Side-chain edits in a minibinder directed at an AraC-family regulator

The target is an AraC-family transcriptional regulator from an unclassified Imperialibacter, possibly a single domain of it: MEQKYQIQIKGMVCDRCILFVKTKLEQMGFIVQKISLGSVRINKSLTPAEQSQLEEILSEADLQVISSRQHKLISQVKSVIHQALESNYHYGAPMKFSKQISESLGLNYSSISKLFSEHEGITLEQYFISIRIEKVKNLLTSSTLSATEIAYMTGYSSVNHMSHQFKEHQGHAPTFFRKAIPEMLNATCS

The starting design is a helical minibinder of 66 residues: SYERIKAELAQMSDAELKREFARLYAELQERLKNPNPSPEDAARREELRDYLWAIFEILAERARQQ

Predicted complex (target, then binder):
């Protein structure tokens, strides 16, 4: 039912791509009900002629309609990653996301990783790291947990591992944010 | 989105950003006293975290340029 109106698009990995796809679908006479990286929902199904026209238009931007099966697998991969980080599954032990992904889906990790990179435009590892860093950021703002406790809760092997990866992605150490809070709270008047 | 929040805040002075940070931080800390948020409260907490991080990043970047 909703699958008839949902189109999966390989290569739609940035905001500019989203705008391009939205604009072209609207020019074809469709209403875009929801659009995100890799997926768009429209108000009515495509005729065979409209499908061909869309595929031709998308190819101009190196975008490609992909099968529902491939999209479903990518969504399952993302869901496993989010659930693992939200469930605190790896308290007290380093997280090995590749093993967890392959075991959860019953598929070869190499195959999943390749499909994910082709579909998303970033590696599965880069995606996992981005979600893990987001969890660290939330804990830094929403708790009094130490860096050691945060590293533990997010499955890092050590505080040093967390700090290095966080700095690589955010441009500063996680403790730098924490140290800045009192300064910002006290600087209400000069 | 996060980038949209940053663009909105980038027009504010350092003093305005620090005051906004203090206000939003206090709101987040008050809401966190309730361990069982409604869906609306949970969404507001996430919005507050995004704003707090955006303000920090803007101020940190401005400090590097001085």

The site is largely helical. From the binder's second helix, Phe21 and Tyr25 cover target Ile181 and Leu185, while Leu28 and Gln29 meet target Thr141. From its third helix, Trp53 and Phe56 lie around target Phe177, and Arg49 reaches target Asn138 and Ser142. None of these binders has been made or assayed, so all structures and outcomes are computed. Every edit is to the binder, and each variant is compared with the parent, the best design up to that point.

Variant 1. With E46Y, R49N and W53D, predicted affinity is far lower, and no reliable binding pose emerges. Binder Glu46 has no stable contact to lose, but Arg49 hydrogen-bonds to target Ser142, and Trp53 rests against target Leu140, Phe166 and Phe177, among others. A small carboxylate is probably ill suited to that nonpolar surface, although the edits cannot be separated.

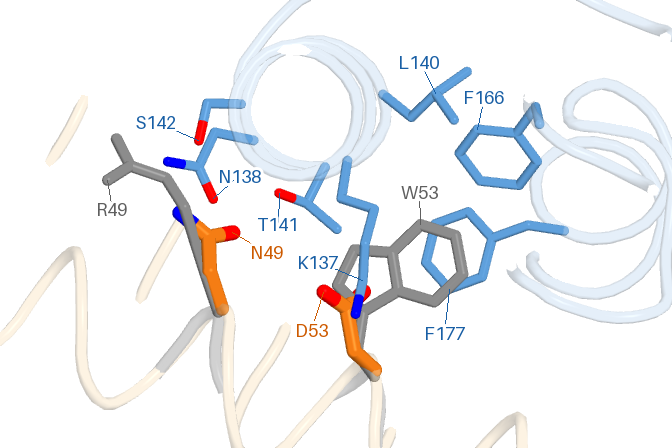
W53D and R49N near target Asn138, Ser142 and Phe177, overlaid on the parent's pose, with old side chains gray, new ones orange and target residues blue. The close-ups each come from a single predicted structure, whose polar contacts are dashed; a bond that most other predictions lack is treated as absent in the text.

Variant 2. The combination W53F, F56M and A63E ranks better and becomes the parent. Binder Phe53 keeps the tryptophan's contacts except target His172. Met56 holds target Phe177 and Ala180 and gains Ile181, leaving His172, Phe176 and Met184. Position 63 makes no lasting contact before or after. The pose shifts: binder Arg49 trades its hydrogen bond to target Ser142 for a salt bridge with Glu134, Glu46 comes against that same acid, and Lys18 leaves target Ala187. Slimmer hydrophobic side chains may seat the helix better, but no edit can be credited alone.

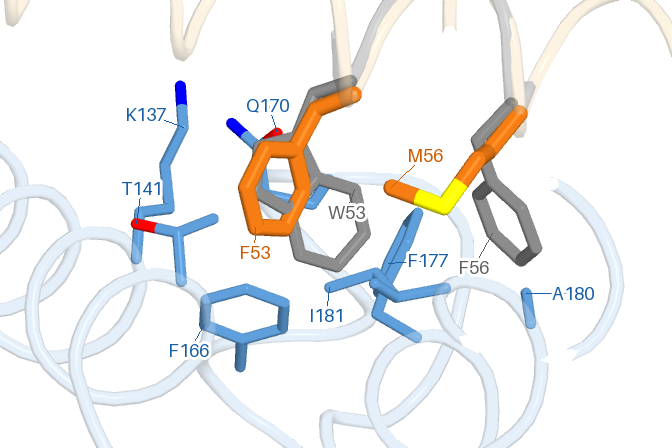
W53F and F56M near target Phe166, Phe177 and Ile181, with the old binder overlaid on the new pose.

Variant 3. S1Q, E46Y and F53V together are far inferior by the score, and the binder cannot be placed with confidence. Ser1 has no regular target partner, and Glu46 adjoins target Glu134. At 53, valine is plausibly too short to span target Leu140, Phe166 and Phe177 as the ring does.

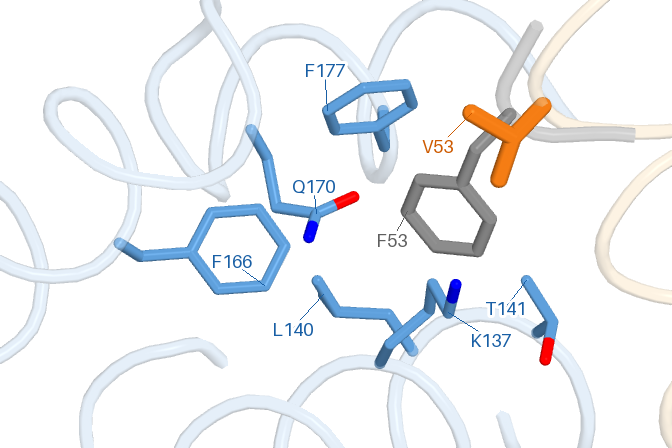
F53V beside target Leu140, Phe166 and Phe177.

Variant 4. The variant carrying L28Q, E57T and A60Y ranks much worse. Binder Leu28 sits against target Thr141, which glutamine only grazes. Position 57 stays marginal, Tyr60 adds target His172 to the alanine's contact with Phe176, and binder Glu46 parts from target Glu134. Weaker packing at 28 or excess bulk at 60 could be responsible.

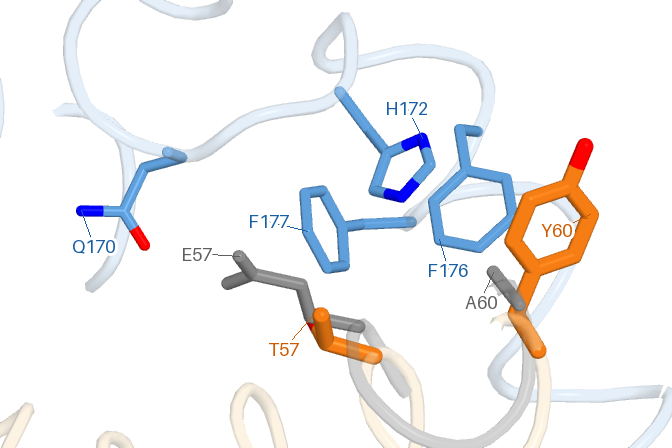
A60Y and E57T near target His172 and Phe176.

Variant 5. R64N leaves predicted affinity essentially unchanged, and the parent stays. The arginine only brushes target His172 and the asparagine makes no persistent contact, so this position appears to contribute little.

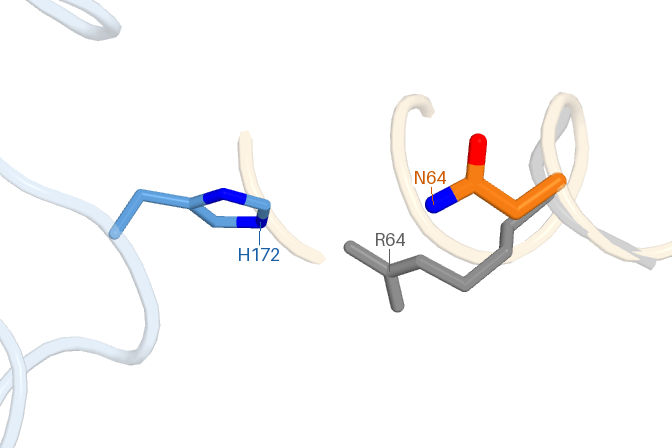
R64N near target His172.

Variant 6. For K18E, F21M and F53M, the ranking is far worse and the pose uncertain. In the parent, Lys18 lies on target Met184, Phe21 on Ile181, Met184 and Leu185, and Phe53 in the patch around Phe177. Methionine is hydrophobic but lacks a rigid, flat face, so losing both rings may be costly. The charge reversal at 18 could also contribute.

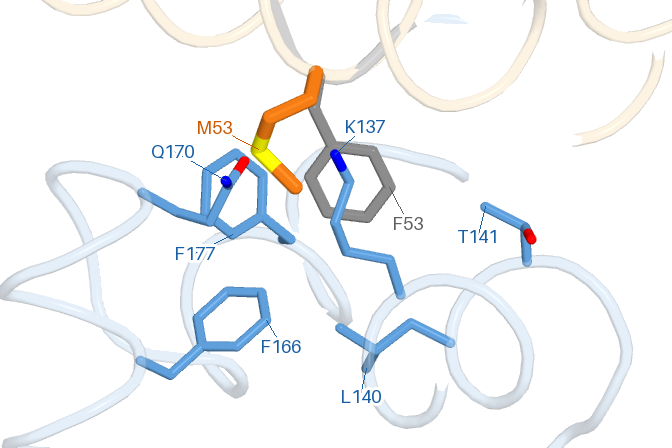
F53M near target Leu140, Phe166 and Phe177, overlaid on the parent's pose.

Variant 7. L9A, E46S and E63K rank about level with the parent and are not retained. Positions 9 and 63 have no steady target partners with either side chain. Serine at 46 replaces an acid-to-acid approach with a hydrogen bond to target Glu134. This looks favorable, yet the set gains nothing, and the contacts do not show why.

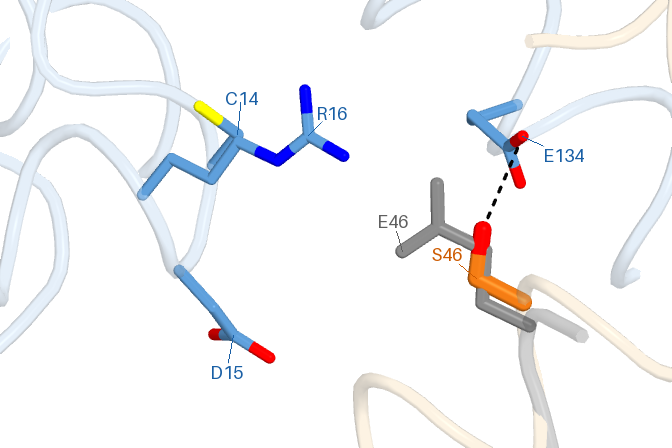
E46S near target Glu134 and Arg16.

Variant 8. E46K is superior by the score and is carried forward. Binder Glu46 places a negative charge next to target Glu134, whereas lysine lies against that residue and forms a salt bridge with it. Because the edit stands alone, the gain belongs to this position, most likely through turning repulsion into attraction.

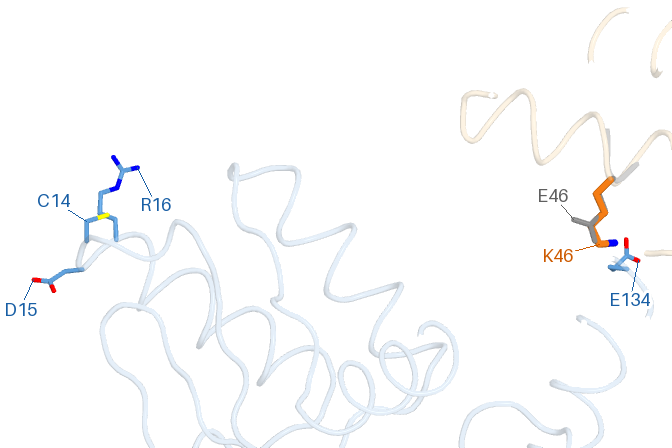
E46K near target Glu134 and Arg16.

Variant 9. With K18R, predicted affinity is about the same, so lysine remains. Arginine preserves the charge and the contact with target Met184, and also reaches Ala187. That extra contact at the edge of the site appears to be worth little.

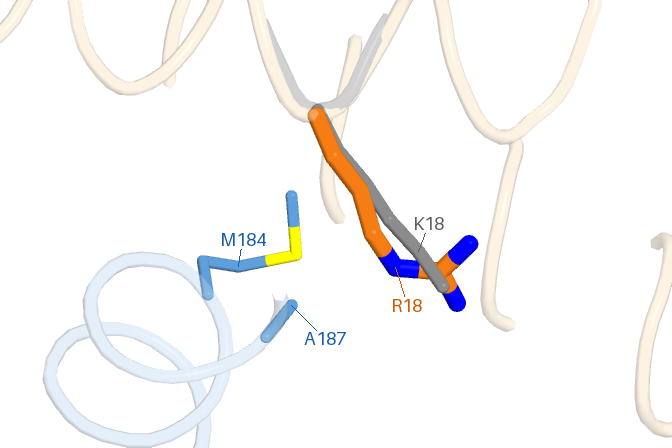
K18R beside target Met184 and Ala187.

Variant 10. K18F, R49N and M56Q give a far lower predicted affinity, with no dependable model of the complex. Binder Lys18 normally touches target Met184. Asparagine cannot reproduce the salt bridge from Arg49 to target Glu134, and glutamine puts a polar amide where Met56 meets target Phe177, Ala180 and Ile181. Either change could account for the drop.

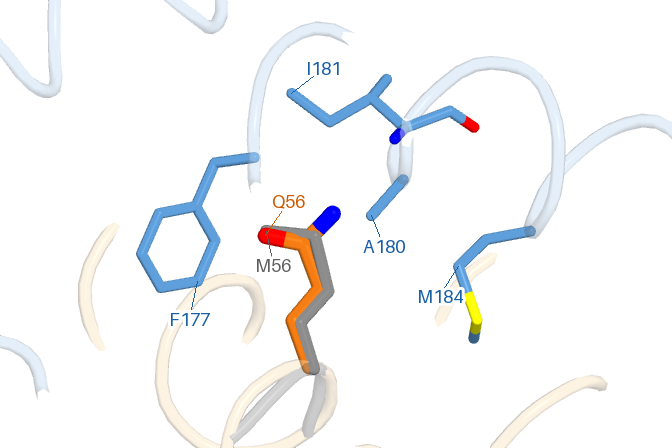
M56Q near target Phe177, Ala180 and Ile181, overlaid on the parent's pose.

Variant 11. D50P alone ranks far worse. Binder Asp50, although close to target Glu134, forms a salt bridge with target Lys137, and proline keeps no stable contact. The bridges from binder Lys46 and Arg49 to Glu134 disappear as well. Proline lacks the backbone NH needed for helical hydrogen bonding, so it probably distorts the third helix in addition to removing a charge.

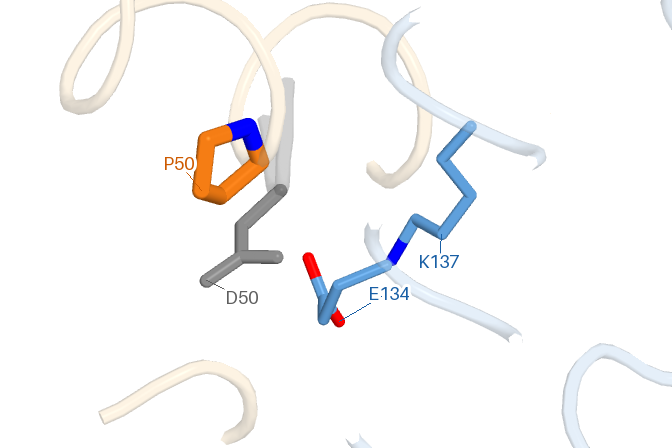
D50P near target Glu134 and Lys137.

Variant 12. By the score, Y25F, F53Q and M56N are greatly inferior, and the binding mode is unresolved. Tyr25, which covers target Ile181 and Leu185, loses only its hydroxyl. The likelier cause is that both hydrophobic binder residues on target Phe177 become amides, which are costly to bury without hydrogen-bond partners.

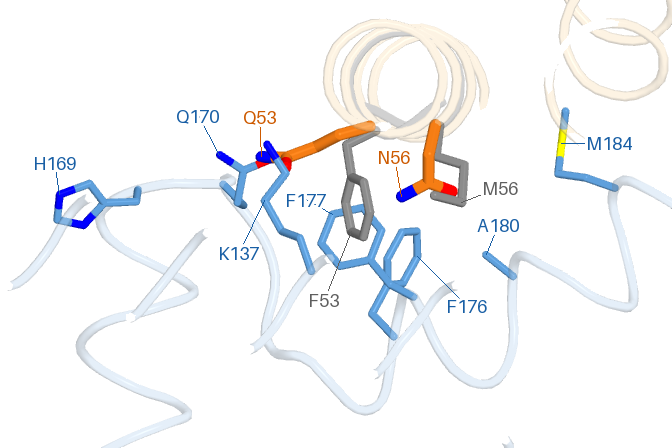
M56N and F53Q near target Lys137, Phe177 and Ala180, overlaid on the parent's pose.

Variant 13. Predicted affinity is much lower for F21W, F53L and M56Y. Trp21 keeps the phenylalanine's partners, but Leu53 loses target Leu140. Tyr56 leaves target Phe177 and Ile181 for Phe176, Met184 and a hydrogen bond to Glu183. Binder Glu57 gains target His172 and Phe176, while the Lys18 contact, the Gln29 hydrogen bond and the Arg49 salt bridge are lost. The larger rings may displace the binder, and the new contacts evidently do not compensate.

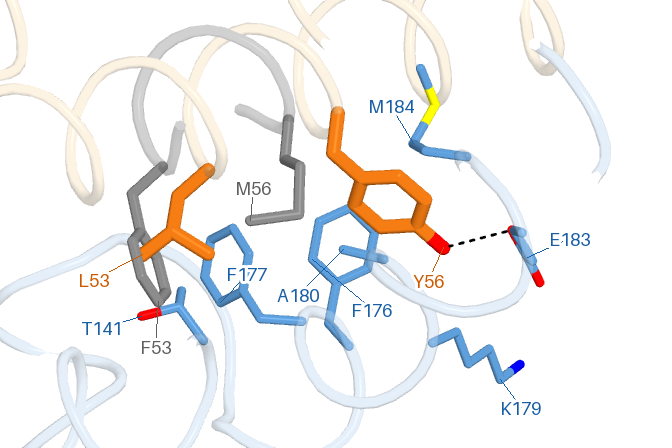
M56Y and F53L near target Phe176, Phe177 and Glu183.

Variant 14. F21S, Q29Y and M56R rank far below the parent and yield no trustworthy pose. Serine removes the ring that covers target Ile181, Met184 and Leu185, tyrosine replaces the amide that hydrogen-bonds to the backbone of target Thr141, and arginine brings charge to the nonpolar site of Met56. Each is a plausible liability.

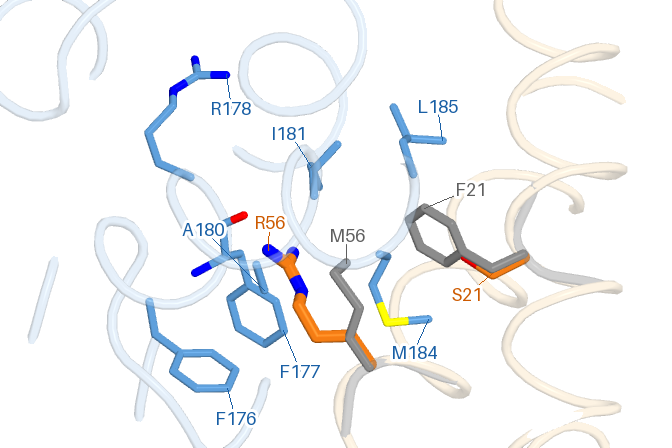
M56R and F21S near target Phe177, Ile181 and Leu185, overlaid on the parent's pose.

Variant 15. The set K18Q, F21I and A22L is markedly inferior by the score. Gln18 loses target Met184, while Ile21 keeps only Met184, giving up Ile181 and Leu185. Leu22, though larger than alanine, makes only glancing contact with target Thr188. Reduced coverage of this hydrophobic stretch is a reasonable explanation.

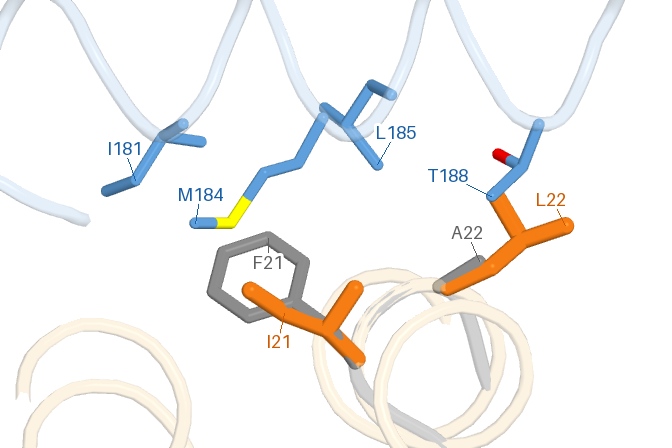
F21I and A22L near target Ile181, Met184, Leu185 and Thr188.

The best design overall is variant 8, which carries E46K, W53F, F56M and A63E. It ranks far better than the start, and its interface is modelled with confidence: SYERIKAELAQMSDAELKREFARLYAELQERLKNPNPSPEDAARRKELRDYLFAIMEILAERERQQ

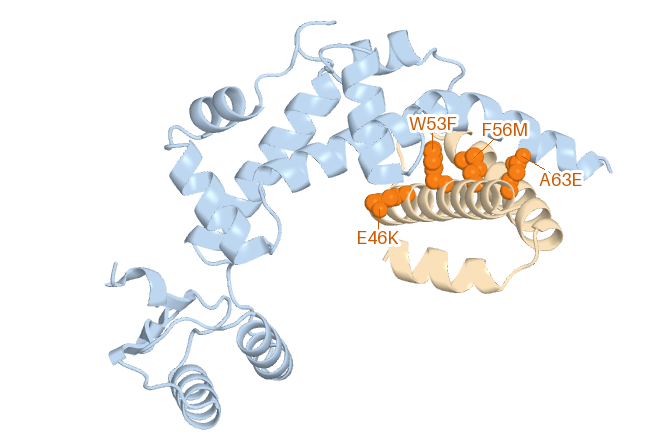
The final complex, with the target pale blue, the binder pale orange and side chains that differ from the start as orange spheres.

For this target, the predictions favor a hydrophobic center flanked by complementary charges. The center is best served by phenylalanine at binder position 53 against target Leu140 and Phe177, methionine at 56 against Phe177, Ala180 and Ile181, and aromatic rings at 21 and 25 over Ile181 and Leu185. Binder Leu28 and Gln29 add packing and a backbone hydrogen bond at target Thr141. These preferences are inferred from the contacts and from grouped edits.

The evidence from single edits is more direct: the predictions favor lysine at binder position 46, joining Arg49 opposite target Glu134, and retention of Asp50 opposite target Lys137. Position 64 tolerates asparagine, and 18 accepts either lysine or arginine. The predictions argue against proline at 50, an acid at 46, polar or charged residues at 53 and 56, and replacement of the rings at 21 and 53 with nonaromatic side chains.